A nanobody against a Burkholderiales transglycosylase SLT domain protein

The target is a transglycosylase SLT domain-containing protein from Burkholderiales.

Target sequence: MTARRCRPWLLAVWLLGGPAHACWQDAAARYGVNASLLYAIARTESRLDPLARGRTNANGSYDIGLMQINSGWLPTLRRYGIGERQLYDACTNIHIGAWILAQNMRRLGNSWDAVGAYNAADPKKRLAYALKVYRNLPPTVQP

Starting nanobody, numbered sequentially along the chain: DVQLVESGGGLVQPGGSLRLSCAASESTLRRYEMAWYRQGPGEQRELVAVITSGGNTAYADSVKGRFTISRDNAKNMVYLLMSNLRPEDTAVYYCNRNFFGPWGQGTQVTVSS

Every structure and every change in binding described here is a computed prediction, and none has been measured.

The first mutant is Phe100Met, in the binder's CDR3, where the phenylalanine rests against the target's Asn34, Leu37 and Leu137. It is predicted to bind more weakly than the starting design, which stays as the baseline. Methionine still reaches Asn34 and Leu137 but loses Leu37, which suggests that a broad ring covers this largely hydrophobic patch better than a narrow, flexible chain.

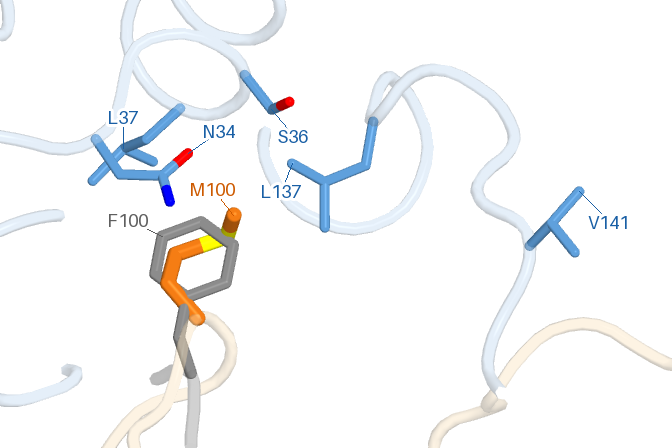
Phe100Met near the target's Asn34, Leu37 and Leu137, with the old side chain in gray, the new one in orange and target residues in blue. These views use one predicted model apiece and draw its polar contacts as dashes; some don't hold up in repeat predictions, and the text doesn't count them.

Next door, Phe99Arg replaces a CDR3 ring that sits among the target's Leu37, Trp112, Val115 and Tyr134, all on helices. The calculation strongly disfavors the swap and finds no reliable binding pose. There are no new contacts to interpret, but a charged side chain is probably a poor substitute for a ring in such nonpolar surroundings.

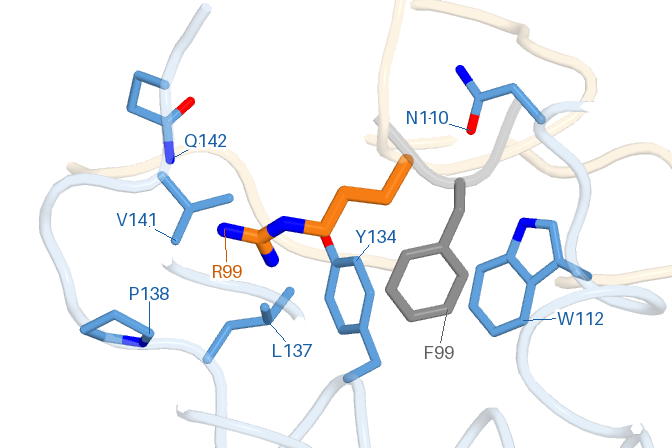
Phe99Arg, laid onto the baseline pose, with the target's Trp112, Tyr134 and Leu137.

Glu33Arg and Phe100Ile come together. The binder's Glu33, in CDR1, lies against the target's Trp112 and Asp113, putting like charges close together, while Phe100 covers the patch around target Leu37. This mutant is predicted to bind much more weakly, and its placement on the target is uncertain. Arginine could in principle pair with Asp113, but any such benefit fails to show, and the loss cannot be assigned to either swap.

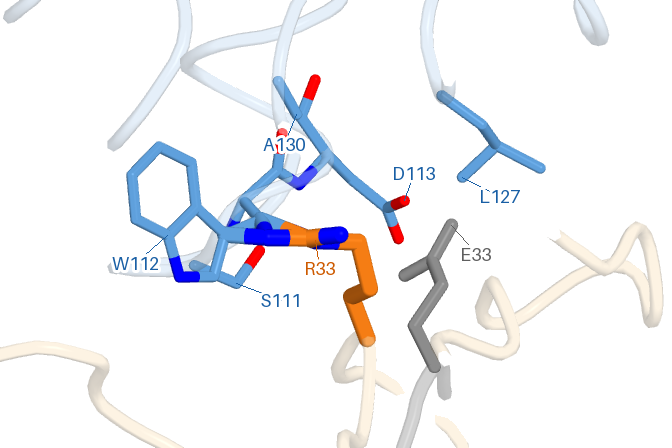
Glu33Arg with the target's Trp112, Asp113 and Leu127.

Another mutant pairs Phe100Ile with Glu33Leu, putting an uncharged side chain where the glutamate meets target Trp112 and Asp113. It too is strongly disfavored, with no dependable model of the complex. The shared Phe100Ile is a suspect, since methionine also does worse than the ring there, but both replacements at binder position 33 could be harmful in their own right.

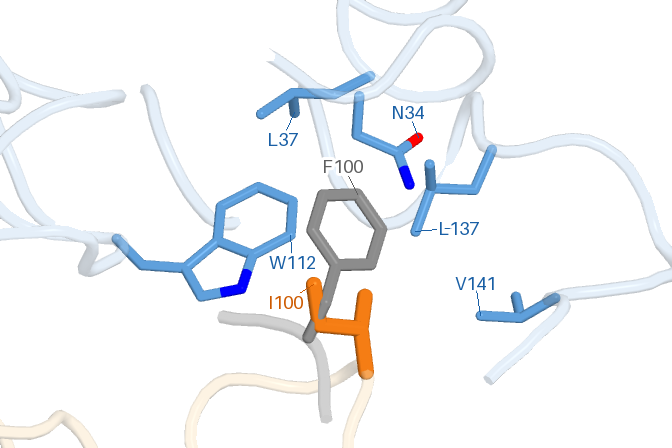
Phe100Ile with the target's Asn34, Leu37 and Leu137.

Glu33Ile is combined with Thr52Ile, which changes a CDR2 threonine touching the target's Leu127. Predicted binding is tighter, and both swaps enter the baseline. Ile33 keeps target Trp112 and Asp113, reaches Leu127 and hydrogen-bonds to Asp113 through its backbone, while Ile52 adds the target's Pro123 and Lys124. The binder's Arg97 also gains a backbone-to-backbone hydrogen bond with Trp112. Trading charge repulsion for hydrophobic packing at position 33 is a plausible reason, although the credit belongs to the pair.

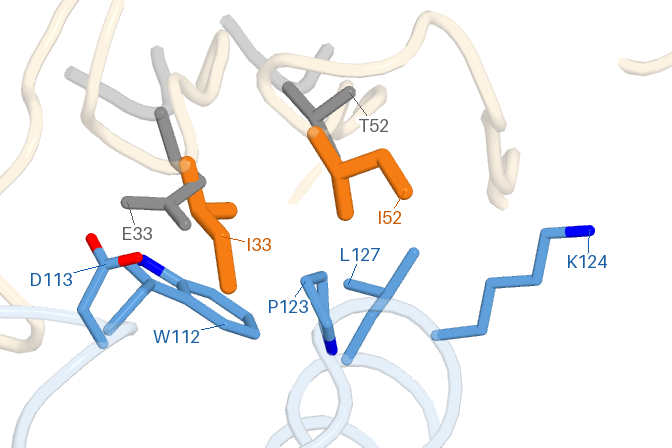
Glu33Ile and Thr52Ile with the target's Trp112, Asp113, Pro123, Lys124 and Leu127.

Arg31Gly removes a CDR1 side chain that only grazes the target's Asp113. The mutant is predicted to bind far more weakly and has no trustworthy pose. So slight a contact does not explain this. Glycine may leave CDR1 too flexible to present the neighboring Ile33 well.

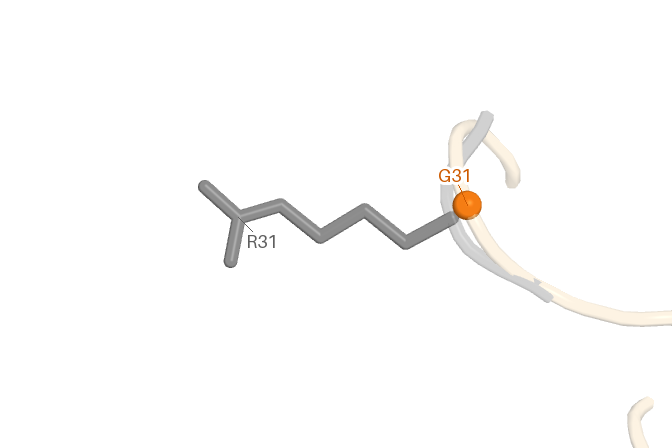
Arg31Gly, laid onto the baseline pose, with no target residue close enough to draw.

Tyr32His alters the next CDR1 residue, which brushes the target's Leu108, Ser111 and Asp113. The calculation disfavors it heavily, again without settling on a credible complex. The tyrosine's light contacts offer little explanation, and the problem may be specific to histidine in this loop.

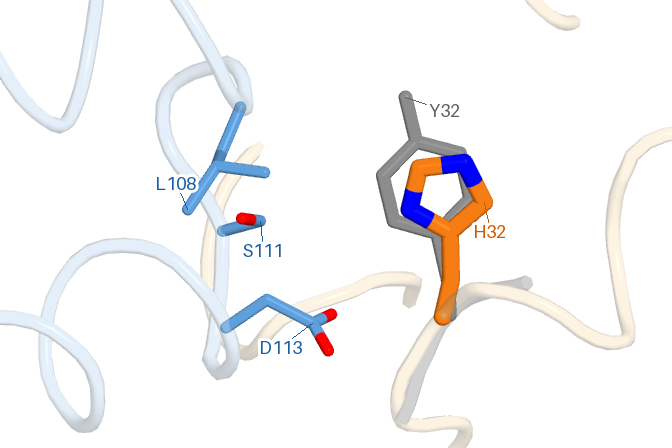
Tyr32His, laid onto the baseline pose, with the target's Leu108, Ser111 and Asp113.

Ile52Asn puts a small polar residue at the CDR2 position that now contacts the target's Pro123, Lys124 and Leu127. This mutant is predicted to bind much more tightly and becomes the baseline. Asn52 touches only Leu127, and the binder's Asn56 also leaves Lys124. Elsewhere, binder Ile33 gains target Arg126, Ala35 gains Trp112 and Phe99 gains Leu137, although Phe99 loses a backbone hydrogen bond to target Asn110. Easing CDR2 away from Pro123 and Lys124 may let the central hydrophobic residues seat better.

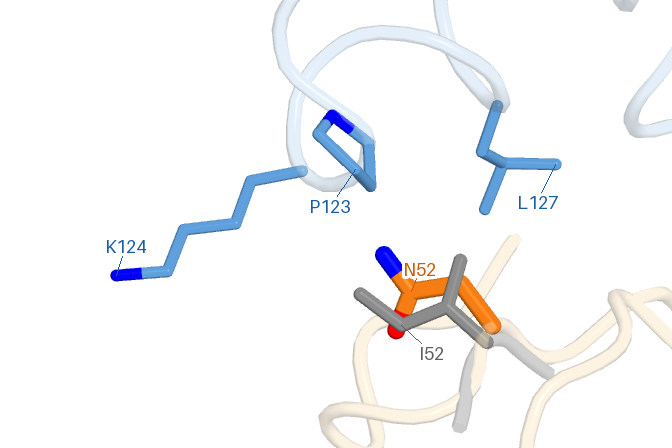
Ile52Asn with the target's Pro123, Lys124 and Leu127.

Arg31Tyr returns to the CDR1 arginine and its marginal contact with target Asp113. Predicted binding is essentially unchanged, so the baseline keeps arginine. Tyrosine makes the same faint contact, while the binder's Phe100 picks up target Gln142 and its Tyr37 loses packing against target Tyr134. The positive charge seems dispensable, which fits the idea that glycine's problem is flexibility.

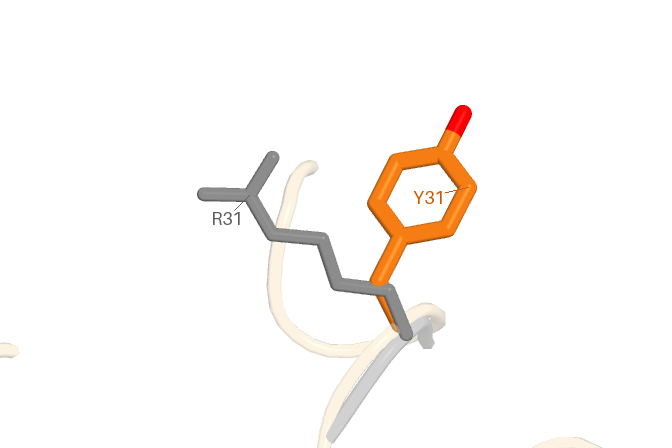
Arg31Tyr, with no target residue close enough to draw.

Ile33Leu changes only the branching of a CDR1 side chain that now contacts the target's Trp112, Asp113, Arg126 and Leu127. A large weakening is predicted. Leucine keeps Trp112, Leu127 and the backbone hydrogen bond, but no longer packs against Asp113 or Arg126. Binder Asn52 also loses target Leu127, and Tyr32 loses a hydrogen bond to the backbone of target Leu108. Shape evidently matters here as well as hydrophobicity, and leucine may have contributed to the earlier result for Glu33Leu with Phe100Ile.

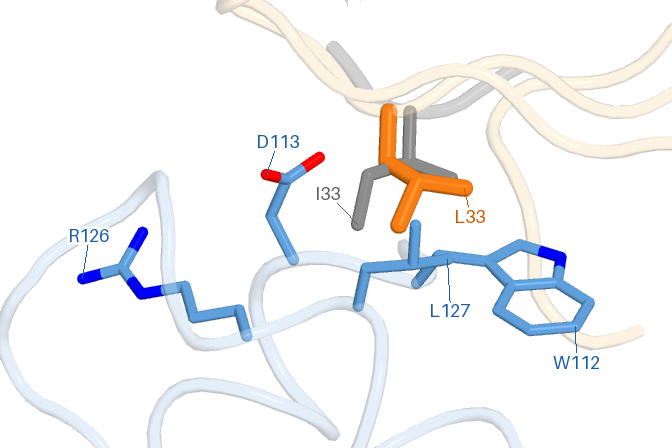
Ile33Leu with the target's Trp112, Asp113, Arg126 and Leu127.

Tyr32Ser and Val50Leu are made together. In this baseline, the binder's Tyr32 bonds to the backbone of target Leu108 and lies against Ser111 and Asp113, while Val50, in CDR2, contacts target Trp112, Leu127 and Leu131. The calculation rates the mutant about level with the baseline, and neither swap is kept. Leu50 has the same partners as valine. Ser32 scarcely reaches Asp113, but the binder's Arg97 now bonds to the Leu108 backbone, perhaps compensating. A ring at position 32 is therefore not essential, at least alongside Leu50.

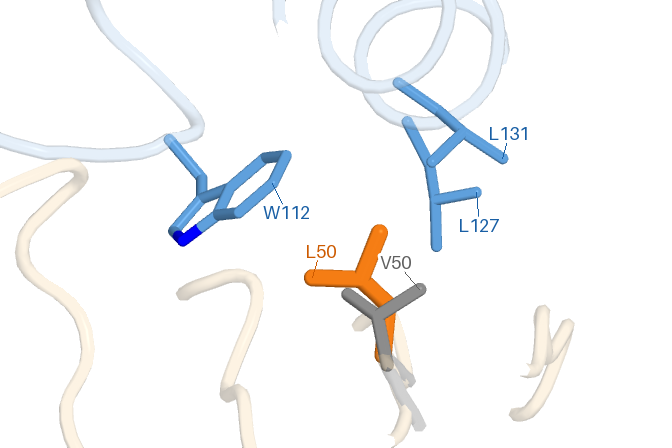
Val50Leu with the target's Trp112, Leu127 and Leu131.

Asn98Ser shortens a CDR3 residue that lies against the target's loop residue Asn110 and hydrogen-bonds through its backbone to Trp112. The swap is favored by the calculation and carried forward. Serine preserves both interactions, while the binder's Leu47 loses a backbone hydrogen bond to target Tyr134, so the contacts do not explain the gain. A smaller side chain may simply fit more easily beside the target's loop.

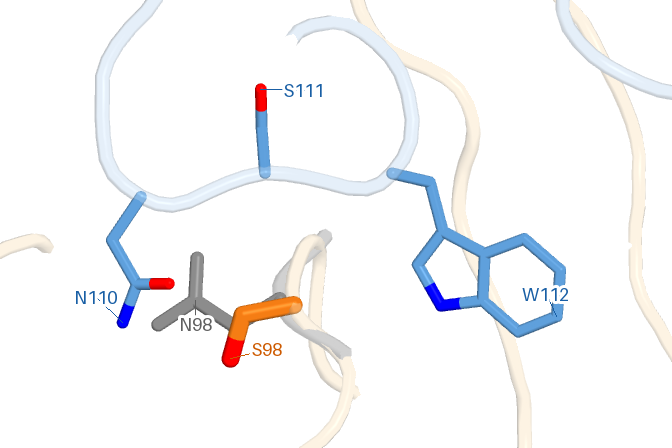
Asn98Ser with the target's Asn110, Ser111 and Trp112.

Ser98Leu with Phe99Gly moves bulk one position along CDR3. Ser98 touches target Asn110, and Phe99 is by now surrounded by the target's Leu37, Trp112, Val115, Ala130, Val133, Tyr134 and Leu137. The mutant is predicted to bind much more weakly. The pose shifts, with Leu98 lying against target Trp112, Leu131 and Tyr134 and Gly99 only skimming Gln142 and Pro143. Binder Ile33 loses its hold on target Asp113 and Arg126. Emptying the phenylalanine's pocket is a likely cause, consistent with Phe99Arg, though the swaps are not tested separately.

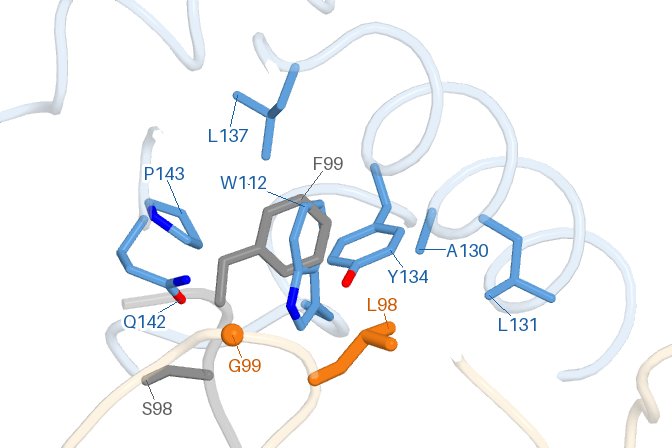
Ser98Leu and Phe99Gly with the target's Trp112, Leu131, Tyr134, Gln142 and Pro143.

Ala58Asn enlarges a CDR2 residue that hardly reaches the target's Leu131. Predicted binding stays about the same, and alanine remains in the baseline. Asparagine packs against Leu131 and hydrogen-bonds to target Arg135. A bond at the edge of an interface may do little more than replace bonds to water.

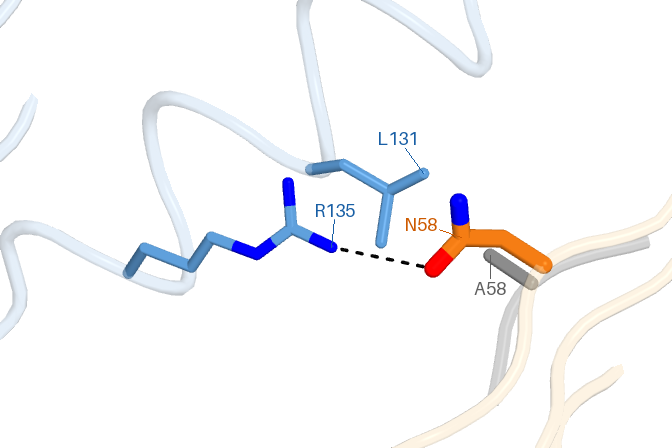
Ala58Asn with the target's Leu131 and Arg135.

Ile33Val and Ala35Leu redistribute bulk within CDR1, where both original residues touch target Trp112 and Ile33 also meets Asp113, Arg126 and Leu127. The pair is disfavored. Val33 loses Arg126, and Leu35 gains no partner beyond Trp112. Binder Val50 loses its contact with that tryptophan, and binder Tyr37 no longer packs against target Tyr134. Valine may be too short, leucine may crowd its neighbors, or both.

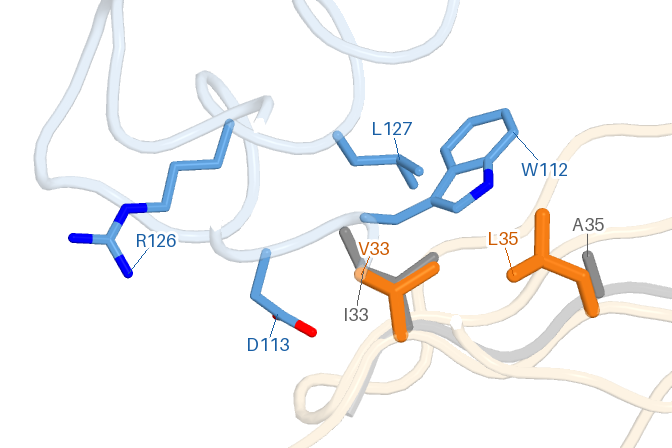
Ile33Val and Ala35Leu with the target's Trp112, Asp113, Arg126 and Leu127.

Ile33Gln places a neutral polar side chain at the same site, between the target's Trp112, Asp113, Arg126 and Leu127. Weaker binding is predicted, so isoleucine stays. Glutamine loses Arg126 while retaining the other contacts, and the binder's Ser98 loses its backbone hydrogen bond to Trp112. Like leucine and valine, glutamine misses Arg126, which suggests that isoleucine's combination of length and branching near the backbone best fills this space.

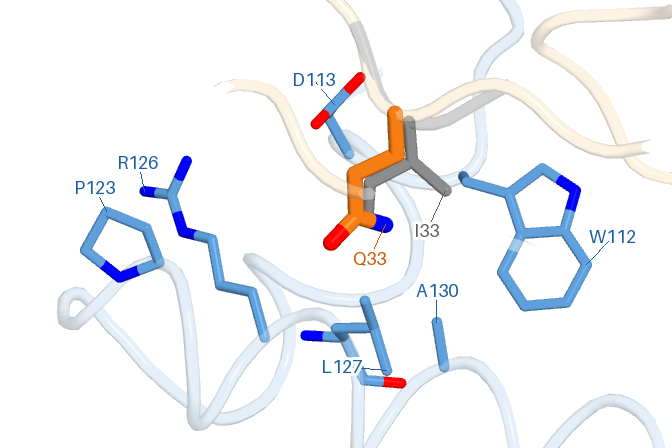
Ile33Gln with the target's Trp112, Asp113, Arg126 and Leu127.

Ser98Gly removes the small CDR3 side chain resting on target Asn110. The calculation shows no clear preference, and serine is retained. Glycine gives up the Asn110 contact but keeps the backbone hydrogen bond to target Trp112, while the binder's Trp103 gains target Pro143. This position seems to contribute mainly through its backbone.

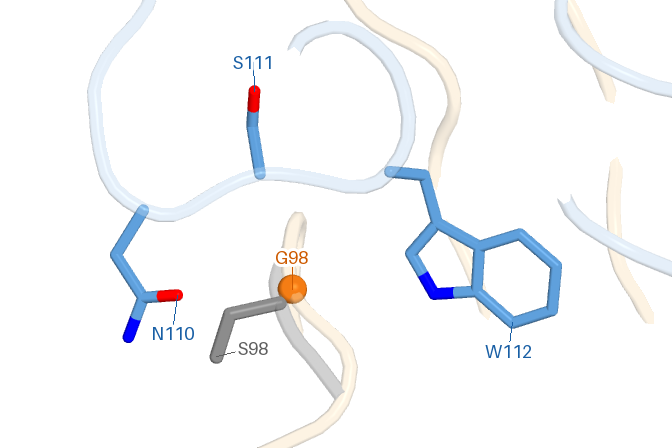
Ser98Gly with the target's Asn110, Ser111 and Trp112.

The best design overall carries Glu33Ile, Thr52Asn (reached by way of isoleucine) and Asn98Ser. It is predicted to bind much more tightly than the starting nanobody, and its interface is modelled with confidence.

Final sequence: DVQLVESGGGLVQPGGSLRLSCAASESTLRRYIMAWYRQGPGEQRELVAVINSGGNTAYADSVKGRFTISRDNAKNMVYLLMSNLRPEDTAVYYCNRSFFGPWGQGTQVTVSS

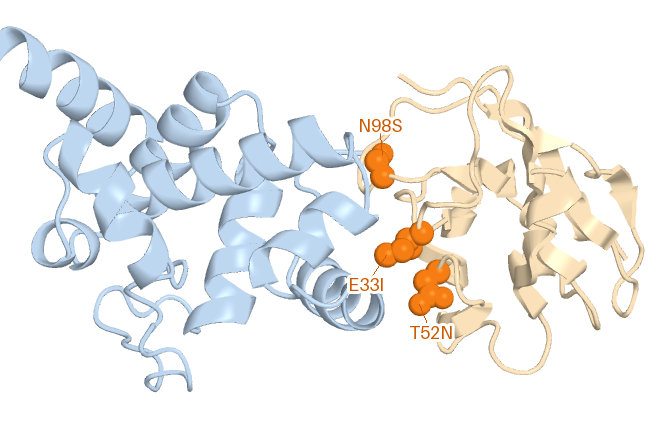
The final complex, with the target in pale blue, the binder in pale orange and the side chains that differ from the start as orange spheres.

For this target, the predictions favor a binder that closes around Trp112 and covers the neighboring hydrophobic helix surfaces. Binder Phe99 occupies the pocket formed by target Leu37, Trp112, Val115, Ala130, Val133, Tyr134 and Leu137, and Phe100 covers the adjacent patch. Both are best left as phenylalanine, since every mutant that replaces either is disfavored. Binder Ala35, Val50 and the framework residues Tyr37 and Leu47 complete the enclosure of Trp112, with Tyr37 hydrogen-bonding to it, although the framework pair is never varied. The backbones of binder residues 97 and 98 also bond to Trp112, and that of residue 33 to Asp113.

The calculation prefers isoleucine at binder position 33, asparagine over isoleucine at 52, and a small residue, serine or glycine, at 98. It tolerates tyrosine at 31, asparagine at 58, and serine at 32 together with leucine at 50, with no clear gain from any of them. The binder swaps to avoid on these predictions are arginine at 99, methionine at 100, glycine at 31, histidine at 32, and leucine or glutamine at 33. An acidic residue facing target Asp113 is also probably unhelpful. Added contacts at the rim count for little here compared with a close fit around Trp112.